Engineer: The target is a translational machinery protein from Devosia sp., possibly just one domain of it: MHTHALVWIDHQQARIFHIGLEEATEQVIHDDAPQHHLHRKSEHADRRDDAAQQTFLGEVAQTLASAKGIMIVGPGQARTEFSNFLRDKFPRLDAKVWAVEAMDHPTDAQIVAHGRRYFRTAERMHN

The starting design is a 73-residue minibinder: PPPPEALSDETLEALEEEYERKIRESEEASAPYNAPAADGGEAGREAYRGMMYRFPLRMFLNQLRAVRRERAQ

Predicted structure:
Amino acid sequence: MHTHALVWIDHQQARIFHIGLEEATEQVIHDDAPQHHLHRKSEHADRRDDAAQQTFLGEVAQTLASAKGIMIVGPGQARTEFSNFLRDKFPRLDAKVWAVEAMDHPTDAQIVAHGRRYFRTAERMHN
Amino acid sequence: PPPPEALSDETLEALEEEYERKIRESEEASAPYNAPAADGGEAGREAYRGMMYRFPLRMFLNQLRAVRRERAQ
């Protein structure tokens, strides 16, 4: 049975919801070094900061391997950073990204309801 | 019209840029209506319509990028 995935992500954590027909499960992955996301552009050349970010984003990407469609959401730039990371490093997952959208801090119930509504409608549009 | 696999590299690049622009412009138009994840009134419905408008654009963009990546290997 194929499920869809919704990833809510900010610079401190990712909440990954695998949404099936009648069930949903959640995984939470914490960014071990969230301060690295607040540095200046010159700090982006620091290989340790880049490696920590790539480790965090790579762990998130690995939770998505079985997803049929992926929705990436979040309140800030982390959603765009993760989308770009998938495009650069995980092209097979990038092909499954159906949406990258702004979303403020939702409850778990709000995320699941939103994901089910979105994926149901998006599947009808997909041929 | 020919599928992305039949298009030249120059055409693929131009289409990728065009669809990135279309998505960005749509996102900017939706920004005044950004709603929380929860159901909302008219703002929530407008944000949702924007997401549904962008869906086919993103699927095509993903296809363009996949073809370009394969050719670059």

Where does it sit?

Analyst: Its second helix lies across a target strand, around Trp98 to Ala102, and a target helix, around His114 to His126. Binder Met52, Phe55 and Met59 form a hydrophobic middle, flanked by polar contacts. All structures and binding effects here come from computer modelling, not measurement.

Engineer: What does the binder substitution p.Tyr48Phe do?

Analyst: Predicted binding is much weaker. Binder Tyr48, in the second helix, rests against target Arg117 and Tyr118 and hydrogen-bonds to Thr121 and the Arg117 backbone. Phenylalanine lacks the hydroxyl, and the variant has no reliable placement, suggesting that those bonds help anchor this design.

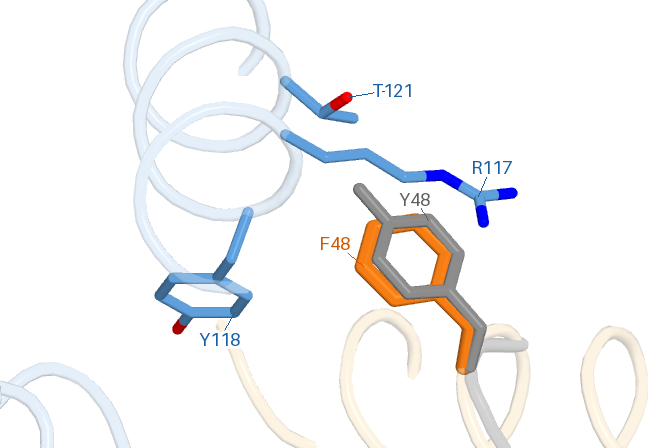
Overlay of p.Tyr48Phe on the baseline pose near target Arg117, Tyr118 and Thr121, with the old side chain gray, the new orange and target residues blue. The close-ups each come from a single predicted structure, whose polar contacts are dashed; the text follows the consensus of the predictions, so the two can differ.

Engineer: And p.Met59Phe + p.Asn62Asp, further along that helix?

Analyst: The pair is predicted to be very damaging. Binder Met59 lies against target Trp98 and His126, while Asn62 touches Ala95 and hydrogen-bonds to the Val97 backbone. A rigid ring might crowd the first spot, and aspartate cannot donate a hydrogen bond. The variant's position is uncertain, and either substitution could be responsible.

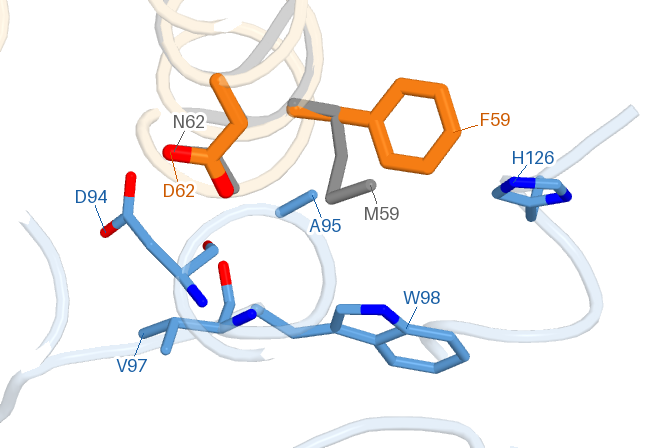
Overlay of p.Met59Phe + p.Asn62Asp near target Ala95, Val97, Trp98 and His126.

Engineer: What about p.Glu20Ile + p.Asp39Lys?

Analyst: The predicted effect is strongly negative. Binder Glu20, in the first helix, only grazes target Arg87, and loop residue Asp39 has no lasting contact, so contacts explain little of why the docking becomes unreliable. Making the binder more positive near target Arg87 and Arg117 may be unfavorable.

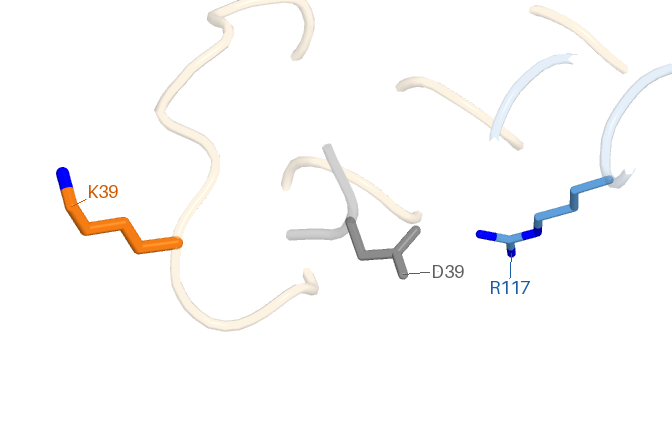
Overlay of p.Asp39Lys near target Arg117.

Engineer: How does p.Tyr48Thr + p.Asn62Met fare?

Analyst: Predicted binding is sharply reduced, with no dependable pose. Threonine is probably too short to reach target Arg117 and Thr121 as tyrosine does, and methionine cannot reproduce asparagine's bond to the Val97 backbone. Their effects cannot be separated.

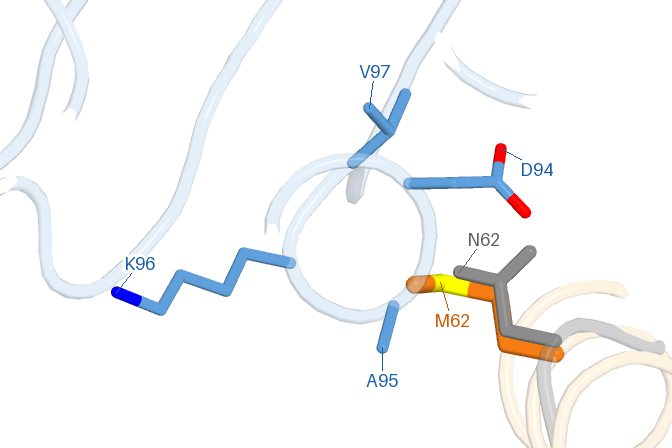
Overlay of p.Asn62Met near target Asp94, Ala95, Lys96 and Val97.

Engineer: And p.Tyr48Trp?

Analyst: It is predicted to be very harmful, and the binder finds no clear placement. Tryptophan is aromatic and can donate a hydrogen bond, but its bulk and geometry probably prevent it from matching tyrosine's bonds to target Arg117 and Thr121.

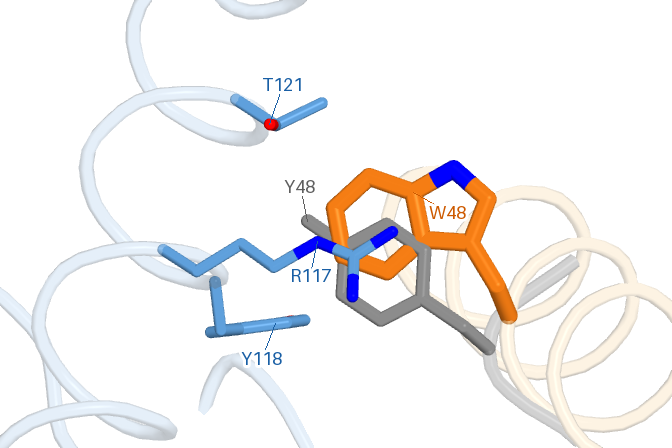
Overlay of p.Tyr48Trp near target Arg117, Tyr118 and Thr121.

Engineer: What happens with p.Asn34Glu + p.Arg58Ser?

Analyst: Predicted binding is far weaker. Binder Asn34, in the loop between the helices, touches target Ala102, and Arg58 stretches from the second helix over Val97, Trp98 and Val100. Serine would cover little of that, while glutamate brings negative charge toward target Glu101 and Asp104. Either might explain the unresolved pose.

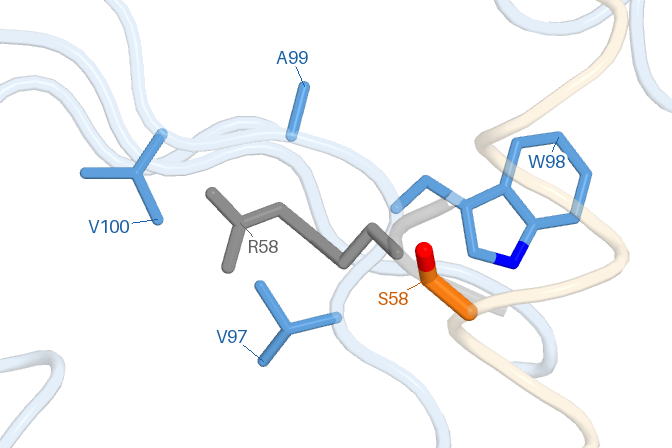
Close-up of p.Arg58Ser with target Val97, Trp98, Ala99 and Val100.

Engineer: What about p.Arg58His?

Analyst: This is predicted to be highly damaging, again without a trustworthy pose. As a single substitution, it shows that position 58 matters in itself. Arginine's long, flexible chain probably follows target Val97, Trp98 and Val100 in a way that a short ring cannot.

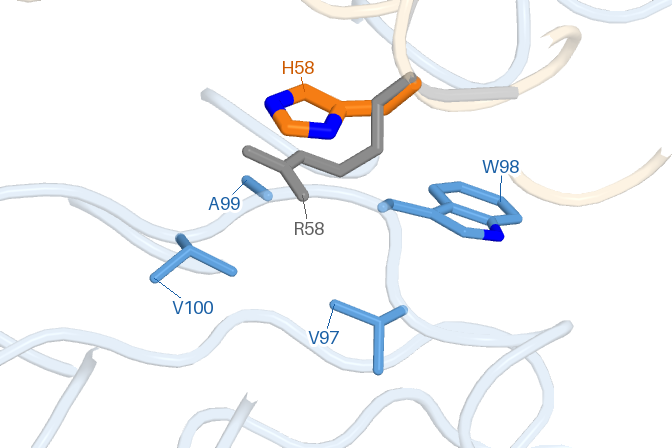
Overlay of p.Arg58His near target Val97, Trp98, Ala99 and Val100.

Engineer: And p.Ala38Pro + p.Asn62Arg?

Analyst: The predicted effect is heavily negative, and the placement is uncertain. Binder Ala38 just brushes target Gln110, but proline could distort its loop. Arginine may be too long for asparagine's close approach to target Ala95 and Val97. Position 62 has only changed alongside other positions, so its share remains unclear.

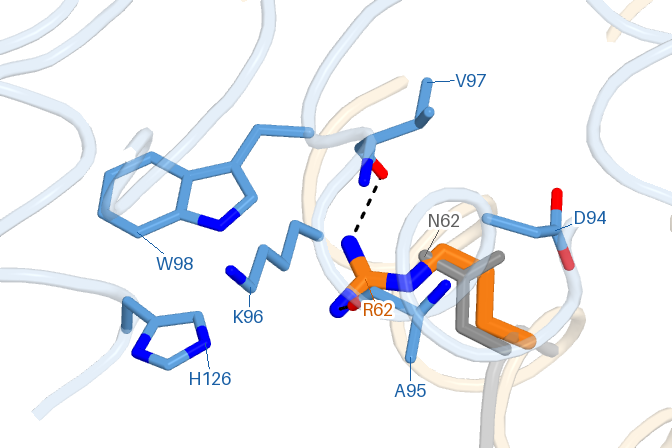
Close-up of p.Asn62Arg with target Ala95, Val97, Trp98 and His126.

Engineer: What does p.Ala35Pro do?

Analyst: Predicted binding is improved, and this becomes the baseline. Binder Ala35 has no consistent contact, whereas proline lightly touches target Ala102, Met103 and Asp104. Binder Asn62 loses its packing against Ala95. The new contacts are faint, so the benefit may come from proline stiffening the loop in a suitable shape.

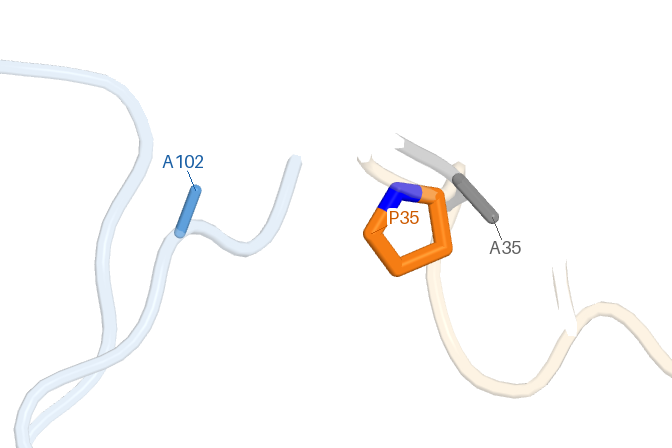
Close-up of p.Ala35Pro with target Ala102.

Engineer: How about p.Glu27Ala + p.Arg45Glu?

Analyst: The pair is predicted to be helpful and joins Pro35 in the baseline. Binder Arg45, in the second helix, has no steady partner, but glutamate forms a salt bridge with target Arg117. Alanine at 27, in the first helix, gives up a faint contact with Val100. Binder Tyr33 also gains packing against Met103 and backbone-to-backbone hydrogen bonds with Ala102 and Asp104. Charge matching is a plausible reason, though neither substitution is isolated.

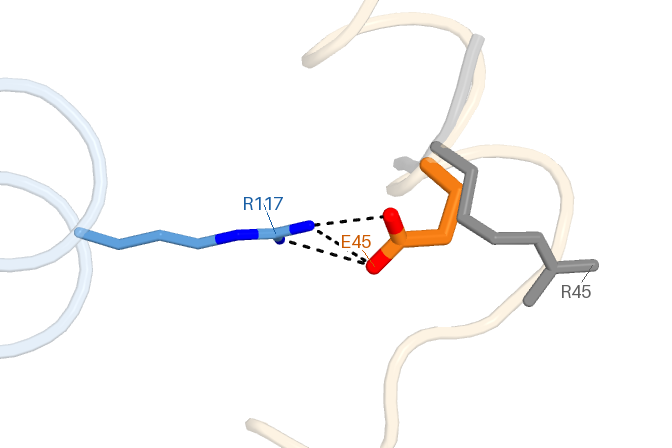
Close-up of p.Arg45Glu with target Arg117.

Engineer: On that baseline, what about p.Pro32Val + p.Tyr48Phe?

Analyst: Predicted binding is essentially unchanged, so the baseline stays. Phe48 loses the hydrogen bonds but lies against target His114, Arg117, Tyr118 and Thr121. In the loop, Val32 meets Ala102 more fully than proline does, although binder Tyr33 loses its bond there. Phenylalanine alone is very harmful in the starting design's predictions, so the carried substitutions or Val32 presumably make the hydroxyl dispensable.

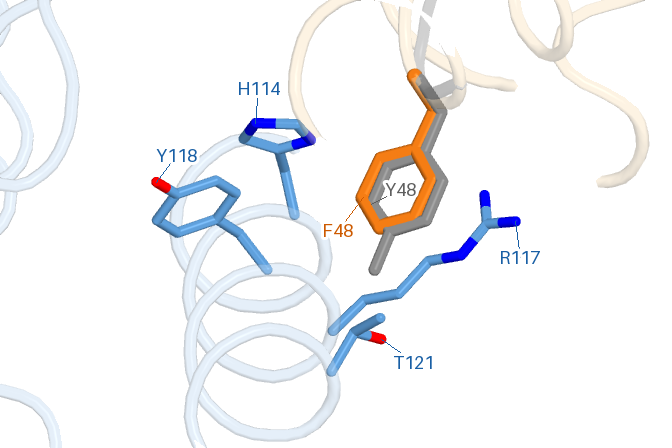
Close-up of p.Tyr48Phe with target His114, Arg117, Tyr118 and Thr121.

Engineer: And p.Glu45Ala + p.Tyr48Met?

Analyst: This is predicted to be tolerated, with no real gain, and is not kept. Alanine gives up the salt bridge to target Arg117. Methionine loses tyrosine's hydrogen bonds but still covers Arg117, Tyr118 and Thr121. Binder Tyr33's backbone bonds and a salt bridge from binder Glu20 to target Arg87 also go. New packing of binder Met51 against Tyr118 and Met52 against Met125 may compensate.

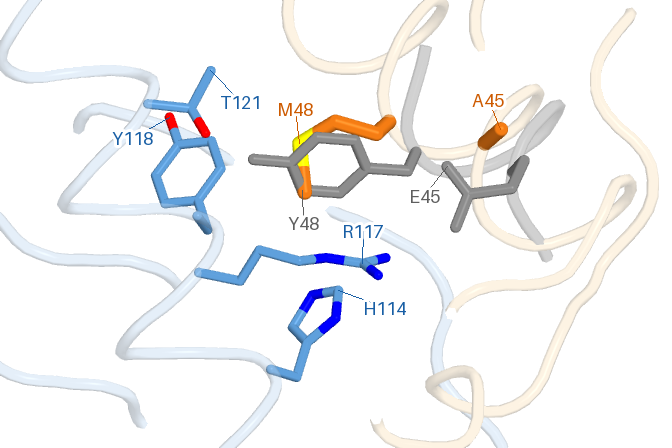
Close-up of p.Glu45Ala + p.Tyr48Met with target His114, Arg117, Tyr118 and Thr121.

Engineer: What comes of p.Arg54Gln + p.Arg65Leu?

Analyst: Predicted binding is greatly reduced, and the binder adopts a different pose. Binder Arg54 forms a salt bridge with target Glu101, while Arg65 leans against Arg87 despite their like charges. Neither replacement in this helix keeps a stable contact. Losing the salt bridge is a plausible cause, but Leu65 may contribute.

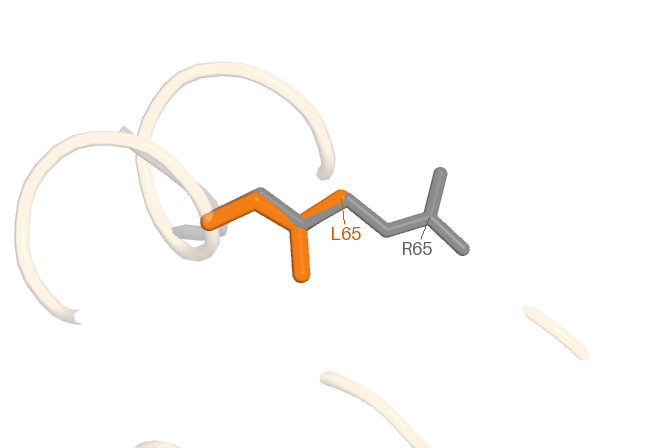
Close-up of p.Arg65Leu, with the old binder laid onto the new pose and no target residue near enough to draw.

Engineer: And p.Met52Phe + p.Phe55Trp?

Analyst: The pair is predicted to be severely damaging. Phe52 keeps methionine's contacts with target Tyr118, Thr121 and Ala122 and adds Met125. Trp55 retains Trp98, Met125 and His126 but loses Ala122. Binder Tyr33 also rearranges, losing Met103 and its backbone-to-backbone bonds while contacting Ala102 differently. Together, the larger side chains may overfill the hydrophobic middle and shift the loop.

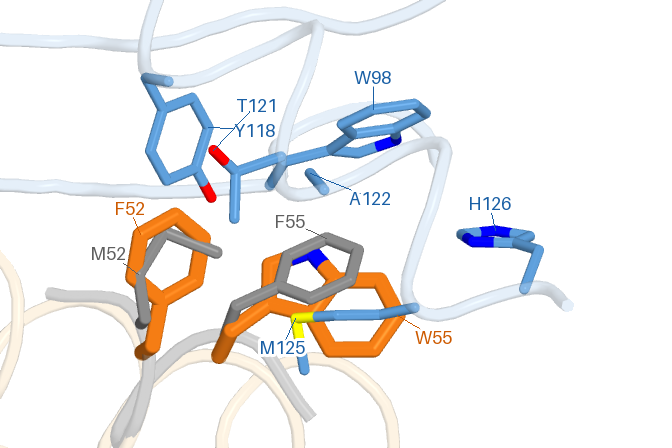
Close-up of p.Met52Phe + p.Phe55Trp with target Trp98, Tyr118, Ala122, Met125 and His126.

Engineer: What about p.Tyr48Val?

Analyst: Predicted binding is much weaker. Valine only skims target His114 and Arg117, losing tyrosine's hydrogen bonds and its contact with Tyr118. Binder Glu45's salt bridge and Tyr33's bond to Ala102 also disappear. Beside the phenylalanine and methionine variants, this suggests that the baseline needs reach at 48, though those each carry a second substitution.

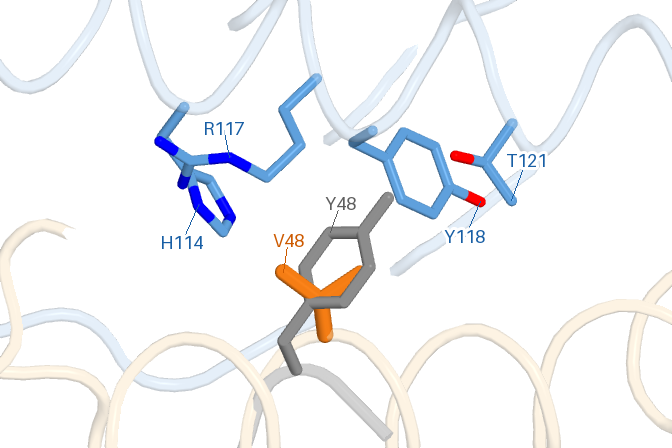
Close-up of p.Tyr48Val with target His114, Arg117, Tyr118 and Thr121.

Engineer: How does p.Pro36Gly fare?

Analyst: It is predicted to be harmless, leaving the baseline in place. Binder Pro36 has no regular target contact. Glycine grazes target Gln110, and neighboring Pro35 settles against Met103. Rigidity seems to matter little at this loop position.

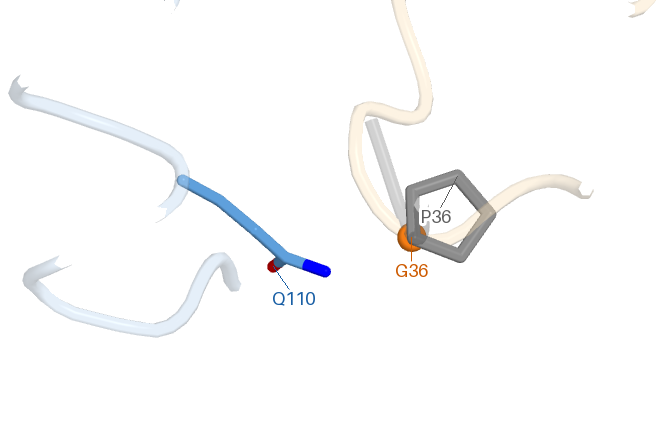
Close-up of p.Pro36Gly with target Gln110.

Engineer: And p.Glu45Met?

Analyst: The predicted effect is strongly negative. Methionine loses the salt bridge with target Arg117 and finds no steady partner. Binder Glu20 loses its bridge to Arg87, and Tyr33 loses its Ala102 bond and Met103 packing, despite some new contacts elsewhere. Glutamate appears useful here, but alanine is tolerated alongside Met48, so the missing bridge is probably not the whole explanation.

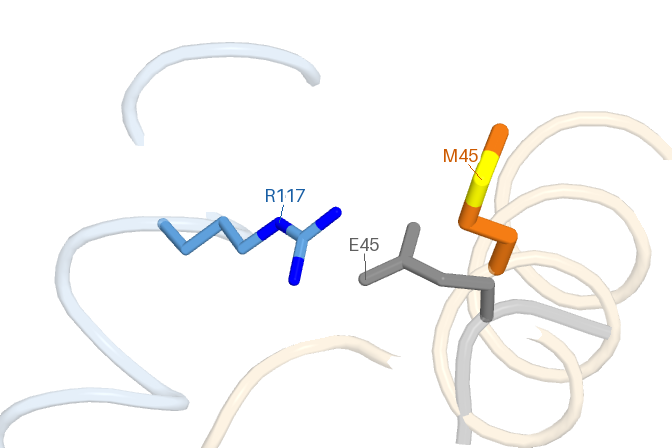
Close-up of p.Glu45Met with target Arg117.

Engineer: Which design comes out best?

Analyst: The one carrying p.Glu27Ala + p.Ala35Pro + p.Arg45Glu. Its predicted binding is much stronger than the starting design's, and its interface is confidently modelled.

Its sequence is: PPPPEALSDETLEALEEEYERKIRESAEASAPYNPPAADGGEAGEEAYRGMMYRFPLRMFLNQLRAVRRERAQ

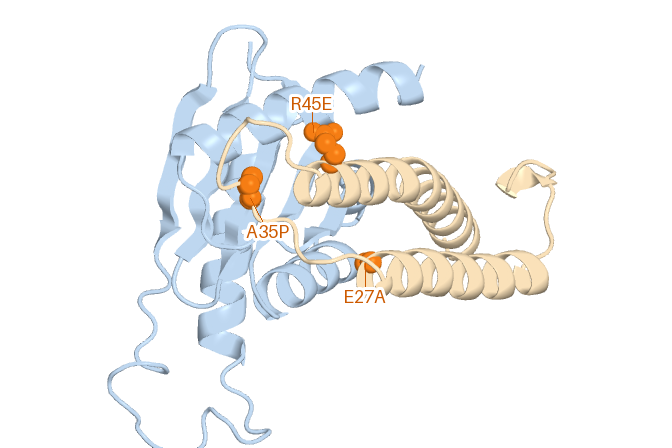
The whole final complex, with the target pale blue, the binder pale orange and side chains that differ from the start as orange spheres.

Engineer: So what does this target want from a binder?

Analyst: The predictions favor a helix with a closely fitted hydrophobic middle: binder Met52, Phe55 and Met59 against target Trp98 and the surface from Tyr118 to His126. Position 48 needs reach toward target Arg117, Tyr118 and Thr121. Tyrosine serves in both the starting and final designs, while phenylalanine and methionine are tolerated only with other changes. Along the target strand, they favor the long Arg58 and, on evidence from paired substitutions, the compact hydrogen-bond donor Asn62.

They also favor complementary charges, with binder Glu45 facing target Arg117, Arg54 facing Glu101, and Glu20 facing Arg87. The loop benefits from Pro35, and the best design has Tyr33 pairing its backbone with target Ala102 and Asp104.

The changes to avoid are short side chains or tryptophan at 48, histidine at 58, methionine at 45, enlarging 52 and 55 together, and replacing Arg54 and Arg65 together with uncharged residues.